# Design review: a minibinder for a YdhG-like protein

The binder covered a surface of helices, strands and loops on a YdhG-like domain-containing protein from Actinomycetota, where aromatic side chains lay among lysines and arginines.

Target sequence: MSYWFDVMARIKDDKYADQMAYLQENYGFSRAHANALVLYSRGNTTSKRFNTFADYLKPLDATKQMTMKAIFAAITAKFPKAELVIAWNQPMIKIDGRYVFGASAQKAHILIAPFNAEVIDDFRPRLADYKVNKKTIQVPVDWKVDKKLLTDLVAASARAGSSGLAR

Starting binder, 69 residues: MNFYQELQRLYEERNRLYKVAKEKGREEAVEILNAAADVFALAYFGSDEDAMLKFSREKLSIVKEKLNS

In silico complex, binder last:
């Protein structure tokens, strides 16, 4: 680990993609091993830890704070059992002990995630106005929160988690 | 077990080890567990799911060894 810390320190300011290329091209790392080392080095050098939703919001600009609050307020208002927690250093919703939804404020957008890729696929007809990834949906930082979409996503995610258990 | 189920299981194990490491004042173990907790946030940009799980498993294994020594 000490040797690889020294290697990563030399490229610590490089973008993720450049760090990945550097390790694969210069040290023969597989994509998987390079990704693991890059993630580890970034977690040890720059990570700000949040304990509460309020702490998560504090460094964000006012627009992102307002939109993130509105997203989670819509969910907690609809689902009284929903717990708003920090997990993986991001605000997340737990229902009945399972993570079912999360969101992340990025530089130029907000990512929302129903914590289930099949839910995203099922909702594609309703997501035409958004950029959709395998696990996340991109919304504007000043999104006019679509409460119906959010609560339907959460309900679908919560329902999917019961598939391996008695109803 | 699918990706989300295993990611949650690993995170819960991470949280158990984190509590023990904090109680024992094991600062290096706490740093390792913080890195393991951040792996999901980077997945939004197309990270390899297998690499994420492997990274988390490796970090939890390292911490278990440290706390049992």
């Amino acid at each position: 680990m000490s040797y690889w810390f020294d290697v990563m320190a030399r490229i610590k300011d490089d973008k993720y993609a450049d760090q990945m290329a550097y390790l694969q091209e210069n040290y023969g790392f597989s994509r998987a091993h390079a990704n693991a080392l890059v993630l580890y080095s970034r977690g040890n050098t720059t990570s700000k830890r949040f304990n509460t939703f309020a702490d998560y919001l504090k460094p964000l600009d006012a627009t992102k704070q307002m939109t993130m609050k509105a997203i989670f307020a819509a969910i907690t208002a609809k689902f009284p059992k929903a717990e708003l927690v920090i997990a993986w250093n991001q605000p997340m919703i737990k229902i009945d002990g399972r993570y079912v939804f999360g969101a992340s404020a990025q530089k130029a957008h907000i990512l929302i995630a129903p914590f289930n890729a099949e839910v995203i696929d099922d909702f594609r007809p309703r997501l035409a106005d958004y950029k959709v990834n395998k696990k996340t949906i991109q919304v504007p930082v000043d999104w006019k929160v679509d409460k119906k979409l959010l609560t339907d996503l959460v309900a679908a995610s919560a329902r999917a988690g019961s598939s391996g258990l008695a109803r | 077990m699918n990706f989300y189920q295993e990611l949650q299981r690993l995170y819960e194990e991470r949280n158990r080890l984190y509590k023990v490491a904090k109680e024992k004042g094991r600062e290096e173990a706490v740093e390792i567990l913080n890195a393991a907790a951040d792996v999901f946030a980077l997945a939004y940009f197309g990270s390899d799911e297998d690499a994420m799980l492997k990274f988390s498993r490796e970090k939890l294994s390292i911490v278990k060894e440290k706390l049992n020594s």

All structures and binding effects here were model predictions, and experiments might show otherwise. Target residues are labelled as such, and all others belong to the binder.

## Q8->E

With Q8->E engineered into the starting binder, the target was predicted to find it a looser partner. In helix 1, Q8 had rested against target Y99 and hydrogen-bonded to the backbone of target G97. The mutant could not be placed reliably, perhaps because a charge suited this aromatic patch poorly.

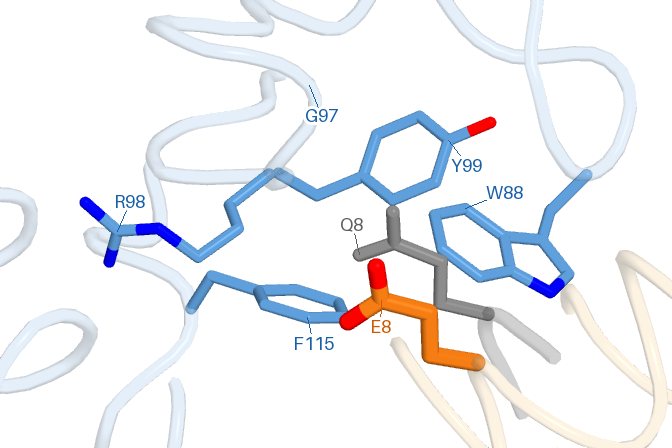
Q8->E near target W88, G97 and Y99, with the old side chain gray, the new one orange and target residues blue. These views use one predicted model apiece and draw its polar contacts as dashes; some don't hold up in repeat predictions, and the text doesn't count them.

## L42->D

Provided L42->D was present, the binder's modelled hold loosened. This loop leucine had made no consistent contact, yet aspartate left the binding mode uncertain. The contacts did not explain the loss.

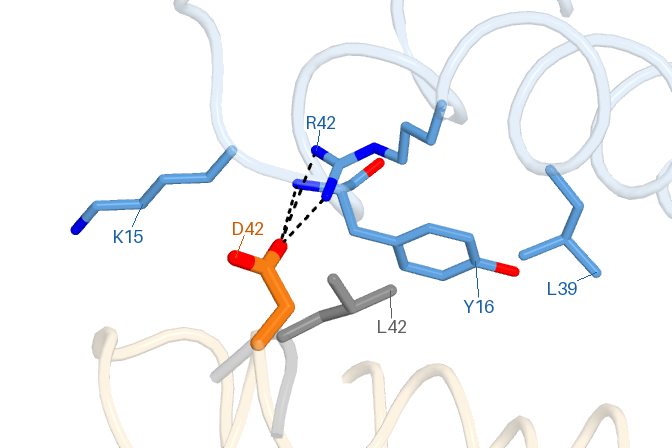
L42->D beside target K15, Y16, L39 and R42.

## A35->K

With A35->K, predicted binding weakened. A35, in helix 2, had sat against target G43, and the lysine version yielded no dependable complex. The long side chain probably lacked room so near the target's backbone.

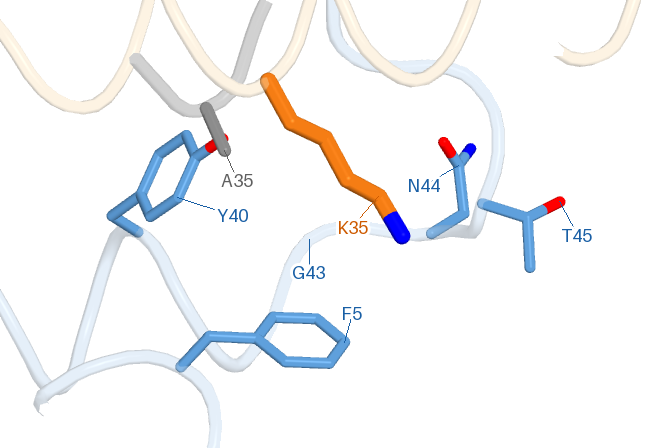
A35->K with target Y40, G43 and N44.

## A51->M

Computed binding after A51->M was on par with that of the starting design, which was kept. Neither residue at this helix 3 position engaged the target steadily. The binder shifted, bringing Y44 onto target W88 and F45 onto target G102, without evident benefit.

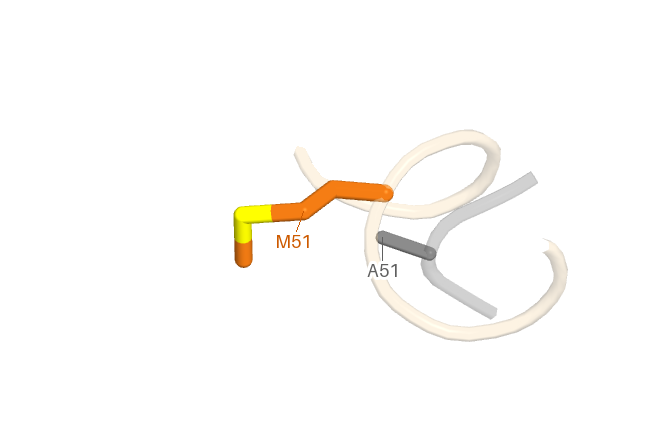
A51->M, with the old binder laid onto the new pose.

## F45->S

F45->S made the binder a tighter predicted partner and was carried forward. The loop phenylalanine had lacked a stable contact, and serine only grazed target Y16. Removing the ring may have let the binder settle better, since its pose changed.

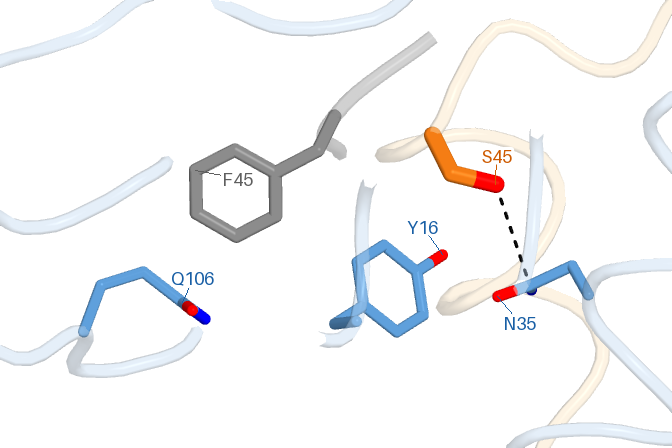
F45->S near target Y16, N35 and Q106.

## Y4->I, L7->V and D38->E

With Y4->I, L7->V and D38->E present, the modelled hold loosened greatly. Y4 had contacted target F115 and N116 and hydrogen-bonded to the backbone of target A117. L7 had lain against target W88, while D38 formed a salt bridge with target R49. No reliable complex remained, and the blame could not be divided among the mutations.

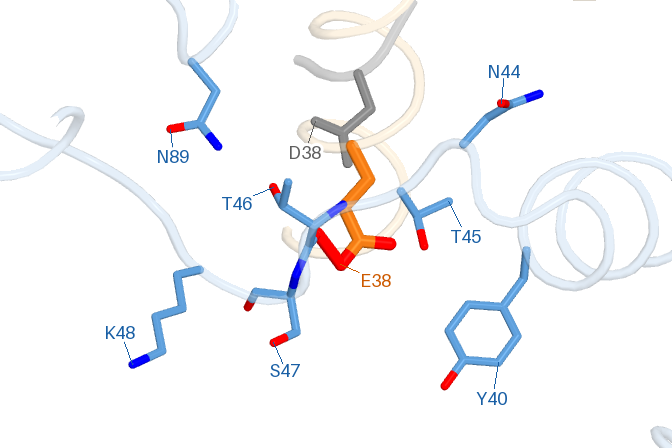
D38->E among target N44, T45, S47 and K48.

## Q8->V

With Q8->V, predicted binding improved greatly, and the mutation joined F45->S in the best design so far. Valine gave up glutamine's hydrogen bonds to the backbone of target G97 and Y99 and nestled against target W88 and Y99. The binder moved, bringing Y44 onto target R42 and V39 onto target L39. Taken with the glutamate result, this suggested that the aromatic patch preferred a nonpolar neighbor.

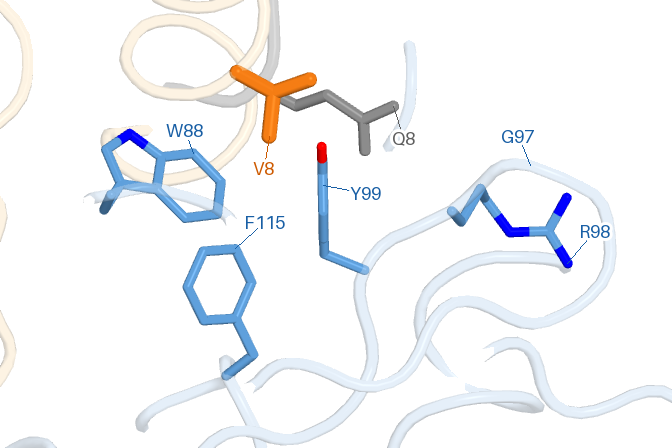
Q8->V beside target W88, Y99 and F115.

## D48->V

Computed binding after D48->V was far worse than that of the best design so far. The loop aspartate had only brushed target A32 and N35, yet the mutant had no convincing placement. Such light contacts explained little, though branched valine may have distorted the loop.

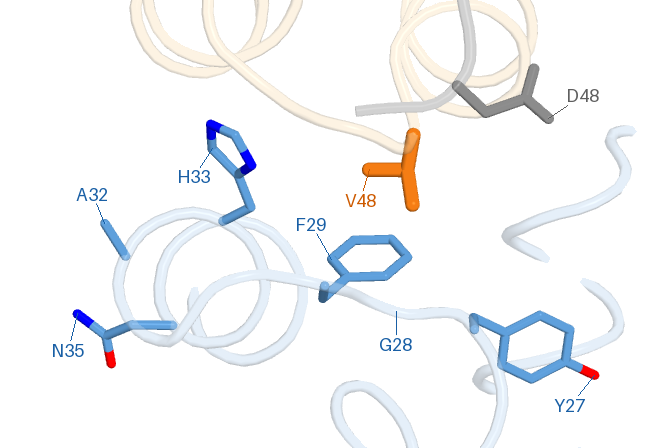
D48->V near target A32, H33 and N35.

## Q5->E, S45->F and S47->G

Together, Q5->E, S45->F and S47->G made a much looser predicted partner. Position 5 stayed marginal, and glycine lost serine's faint contacts. F45 traded target K135 for strand residues including target Q90 and L111, while L42 lost its grip on target Q90. This design alone could not separate the effects.

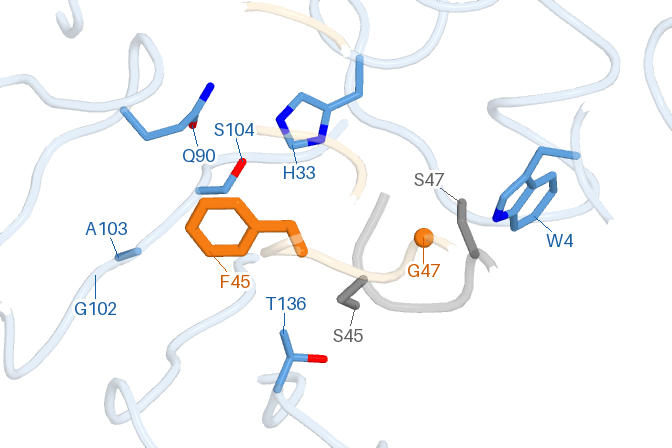
S45->F and S47->G with target Q90, G102 and S104.

## S45->F

With only S45->F present, the modelled hold again loosened greatly. S45 had lain against target K135 and hydrogen-bonded to it through its own backbone. Phenylalanine instead covered target Q90, G102, A103, S104 and L111, while L42 left target Q90 and G102. The ring apparently competed with L42 for the same surface.

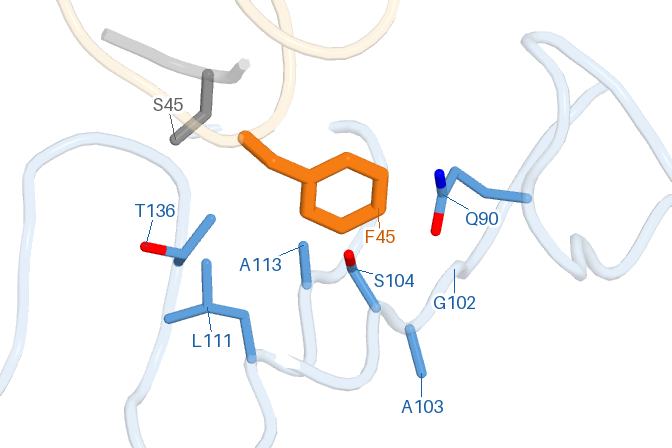
S45->F against target Q90, G102, S104 and L111.

## F40->A, S47->N and K59->E

With F40->A, S47->N and K59->E, predicted binding weakened sharply. F40 had leaned on target W88 and K59 on target Y40, whereas S47 made only glancing contacts. The mutant's placement was unresolved. Losing the aromatic packing was a plausible cause, but it was not isolated.

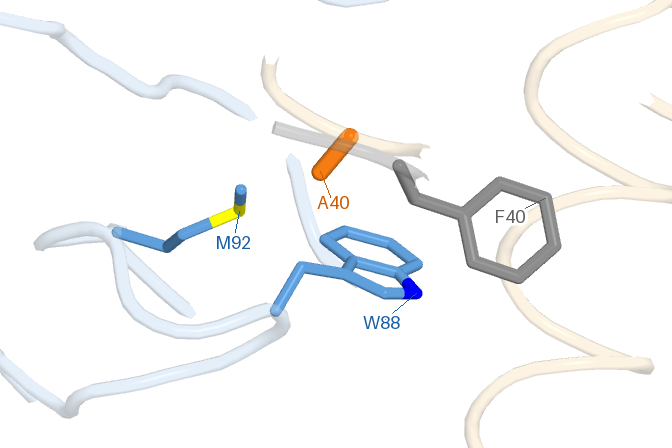
F40->A beside target W88 and M92.

## K59->L

Computed binding after K59->L was far worse than that of the best design so far. Both side chains reached target Y40 from helix 3, so the local contact did not explain the drop. The cost may have arisen elsewhere, as the binder shifted and L42 lost target Q90.

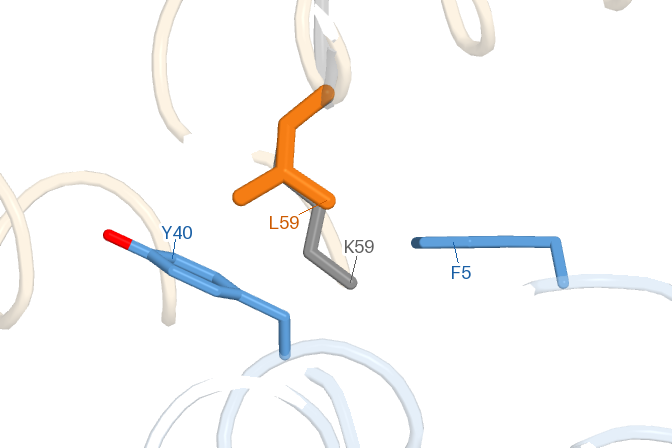
K59->L near target F5 and Y40, with the old binder laid onto the new pose.

## Y44->S

Once Y44->S was introduced, the target was expected to find the binder a far looser partner. The loop tyrosine had rested on target R42, and serine left no trustworthy pose. An aromatic ring offers arginine a broad face, which serine presumably could not replace.

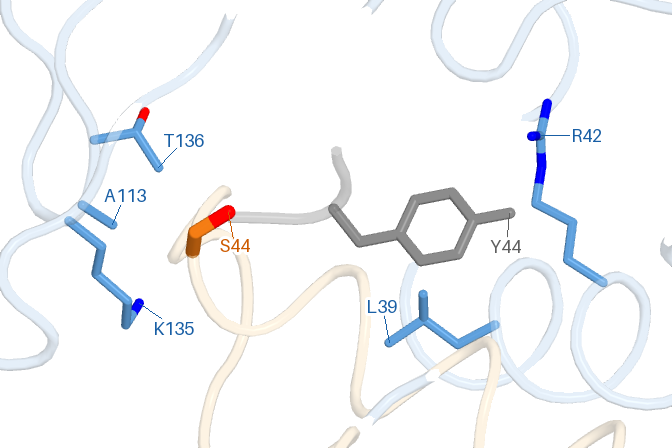
Y44->S near target L39 and R42, with the variant laid onto the earlier design's pose.

## Q5->E, L7->I and S47->D

Provided Q5->E, L7->I and S47->D were present, the modelled hold tightened, and all were carried forward. Where serine had skimmed the surface, D47 formed a salt bridge with target R42, lay against target Y16 and hydrogen-bonded to its backbone. I7 kept target W88 and added target F115, while E5 had no lasting contact. Both charge pairing and nonpolar packing may have helped, but neither was tested alone.

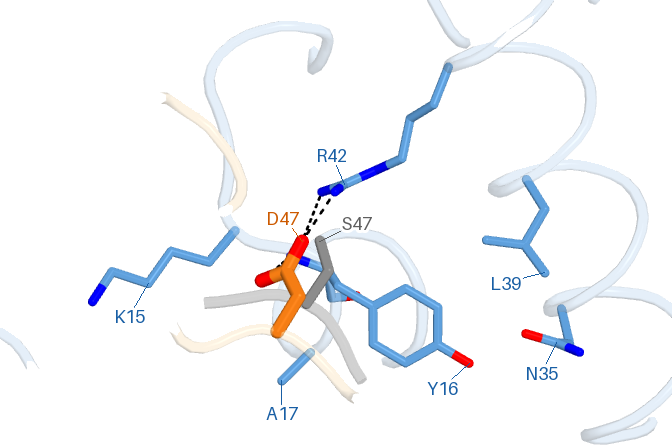
S47->D with target Y16, A17 and R42.

## S45->F alongside E5, I7 and D47

With S45->F in this background, predicted binding weakened greatly. Serine had touched target K135 and hydrogen-bonded to target T136. The ring took up target S104 and T136, both of which L42 lost, again suggesting competition. D47 also lost its hydrogen bond to target Y16.

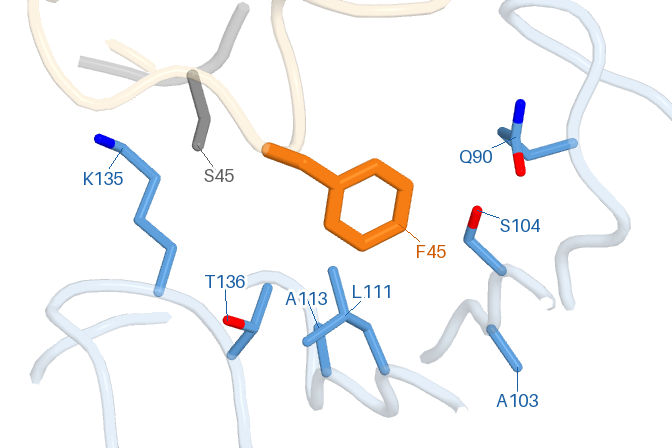
S45->F among target Q90, S104, K135 and T136.

## K59->Q

Computed binding after K59->Q was worse than that of the best design so far. K59 had no persistent contact at this stage, whereas glutamine hydrogen-bonded to target Y16 and N35. However, the pose changed and D47 came away from target Y16, so the new bonds may have displaced better ones.

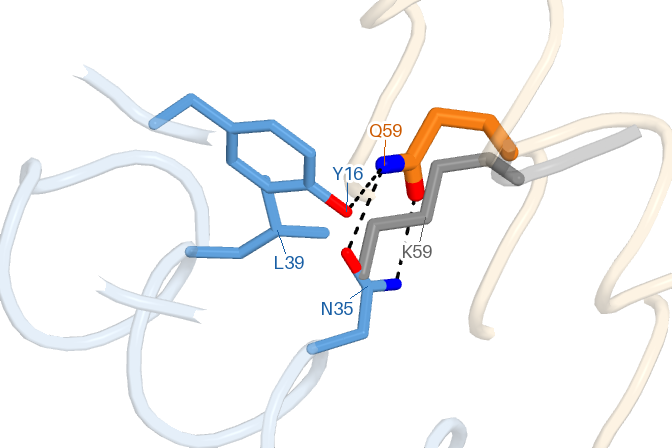
K59->Q near target Y16 and N35, with the old binder laid onto the new pose.

## I7->L, F40->Q and S45->F

I7->L, F40->Q and S45->F left the binder a roughly unchanged predicted partner and were not adopted. L7 kept isoleucine's contacts, and Q40 stayed against target W88 while adding a hydrogen bond to it. F45 returned to the target's strands, and L42 lost its bond to target Q90. Because S45->F alone had been so costly, one or both accompanying mutations apparently compensated.

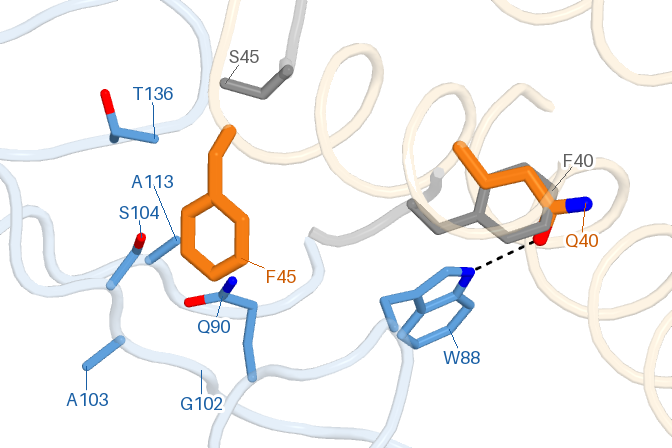
S45->F and F40->Q with target W88, Q90 and S104.

## What the target favored

The best design overall carried Q5->E, L7->I, Q8->V, F45->S and S47->D. It was predicted to bind far better than the start, with a confidently modelled interface.

Final sequence: MNFYEEIVRLYEERNRLYKVAKEKGREEAVEILNAAADVFALAYSGDDEDAMLKFSREKLSIVKEKLNS

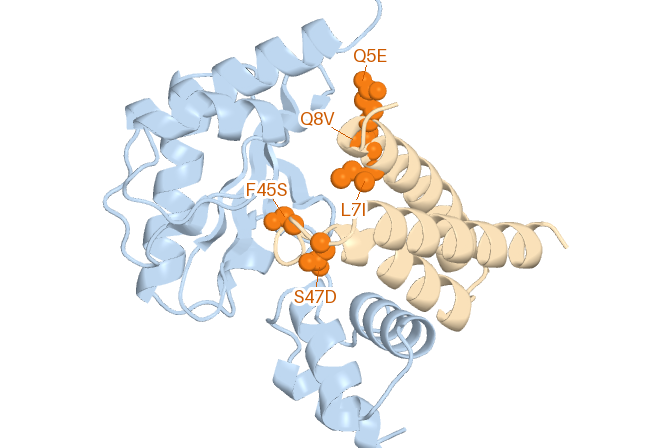
The final complex, with the target pale blue, the binder pale orange and side chains that differ from the start as orange spheres.

The predictions favored a nonpolar face over target W88, Y99 and F115, built from aliphatic side chains at binder positions 7 and 8 and aromatics at 4, 11 and 40. Valine at 8 had the clearest individual support, while glutamine at 40 was tolerated in one combination.

In the binder's loop, they favored leucine at 42 against the target's strands, tyrosine at 44 against target R42, a small serine at 45 and aspartate at 48. Acidic side chains met the target's basic ones, with D47 pairing with target R42 and the unvaried E49 with target K134 and K135.

The predictions disfavored negative charge at 8 or 42, lysine in place of the small A35, serine at 44, valine at 48 and, in most backgrounds, phenylalanine at 45. Lysine at 59 fared better than leucine or glutamine. Added contacts at 45 and 59 brought no predicted gain when the binder's loop lost others in exchange.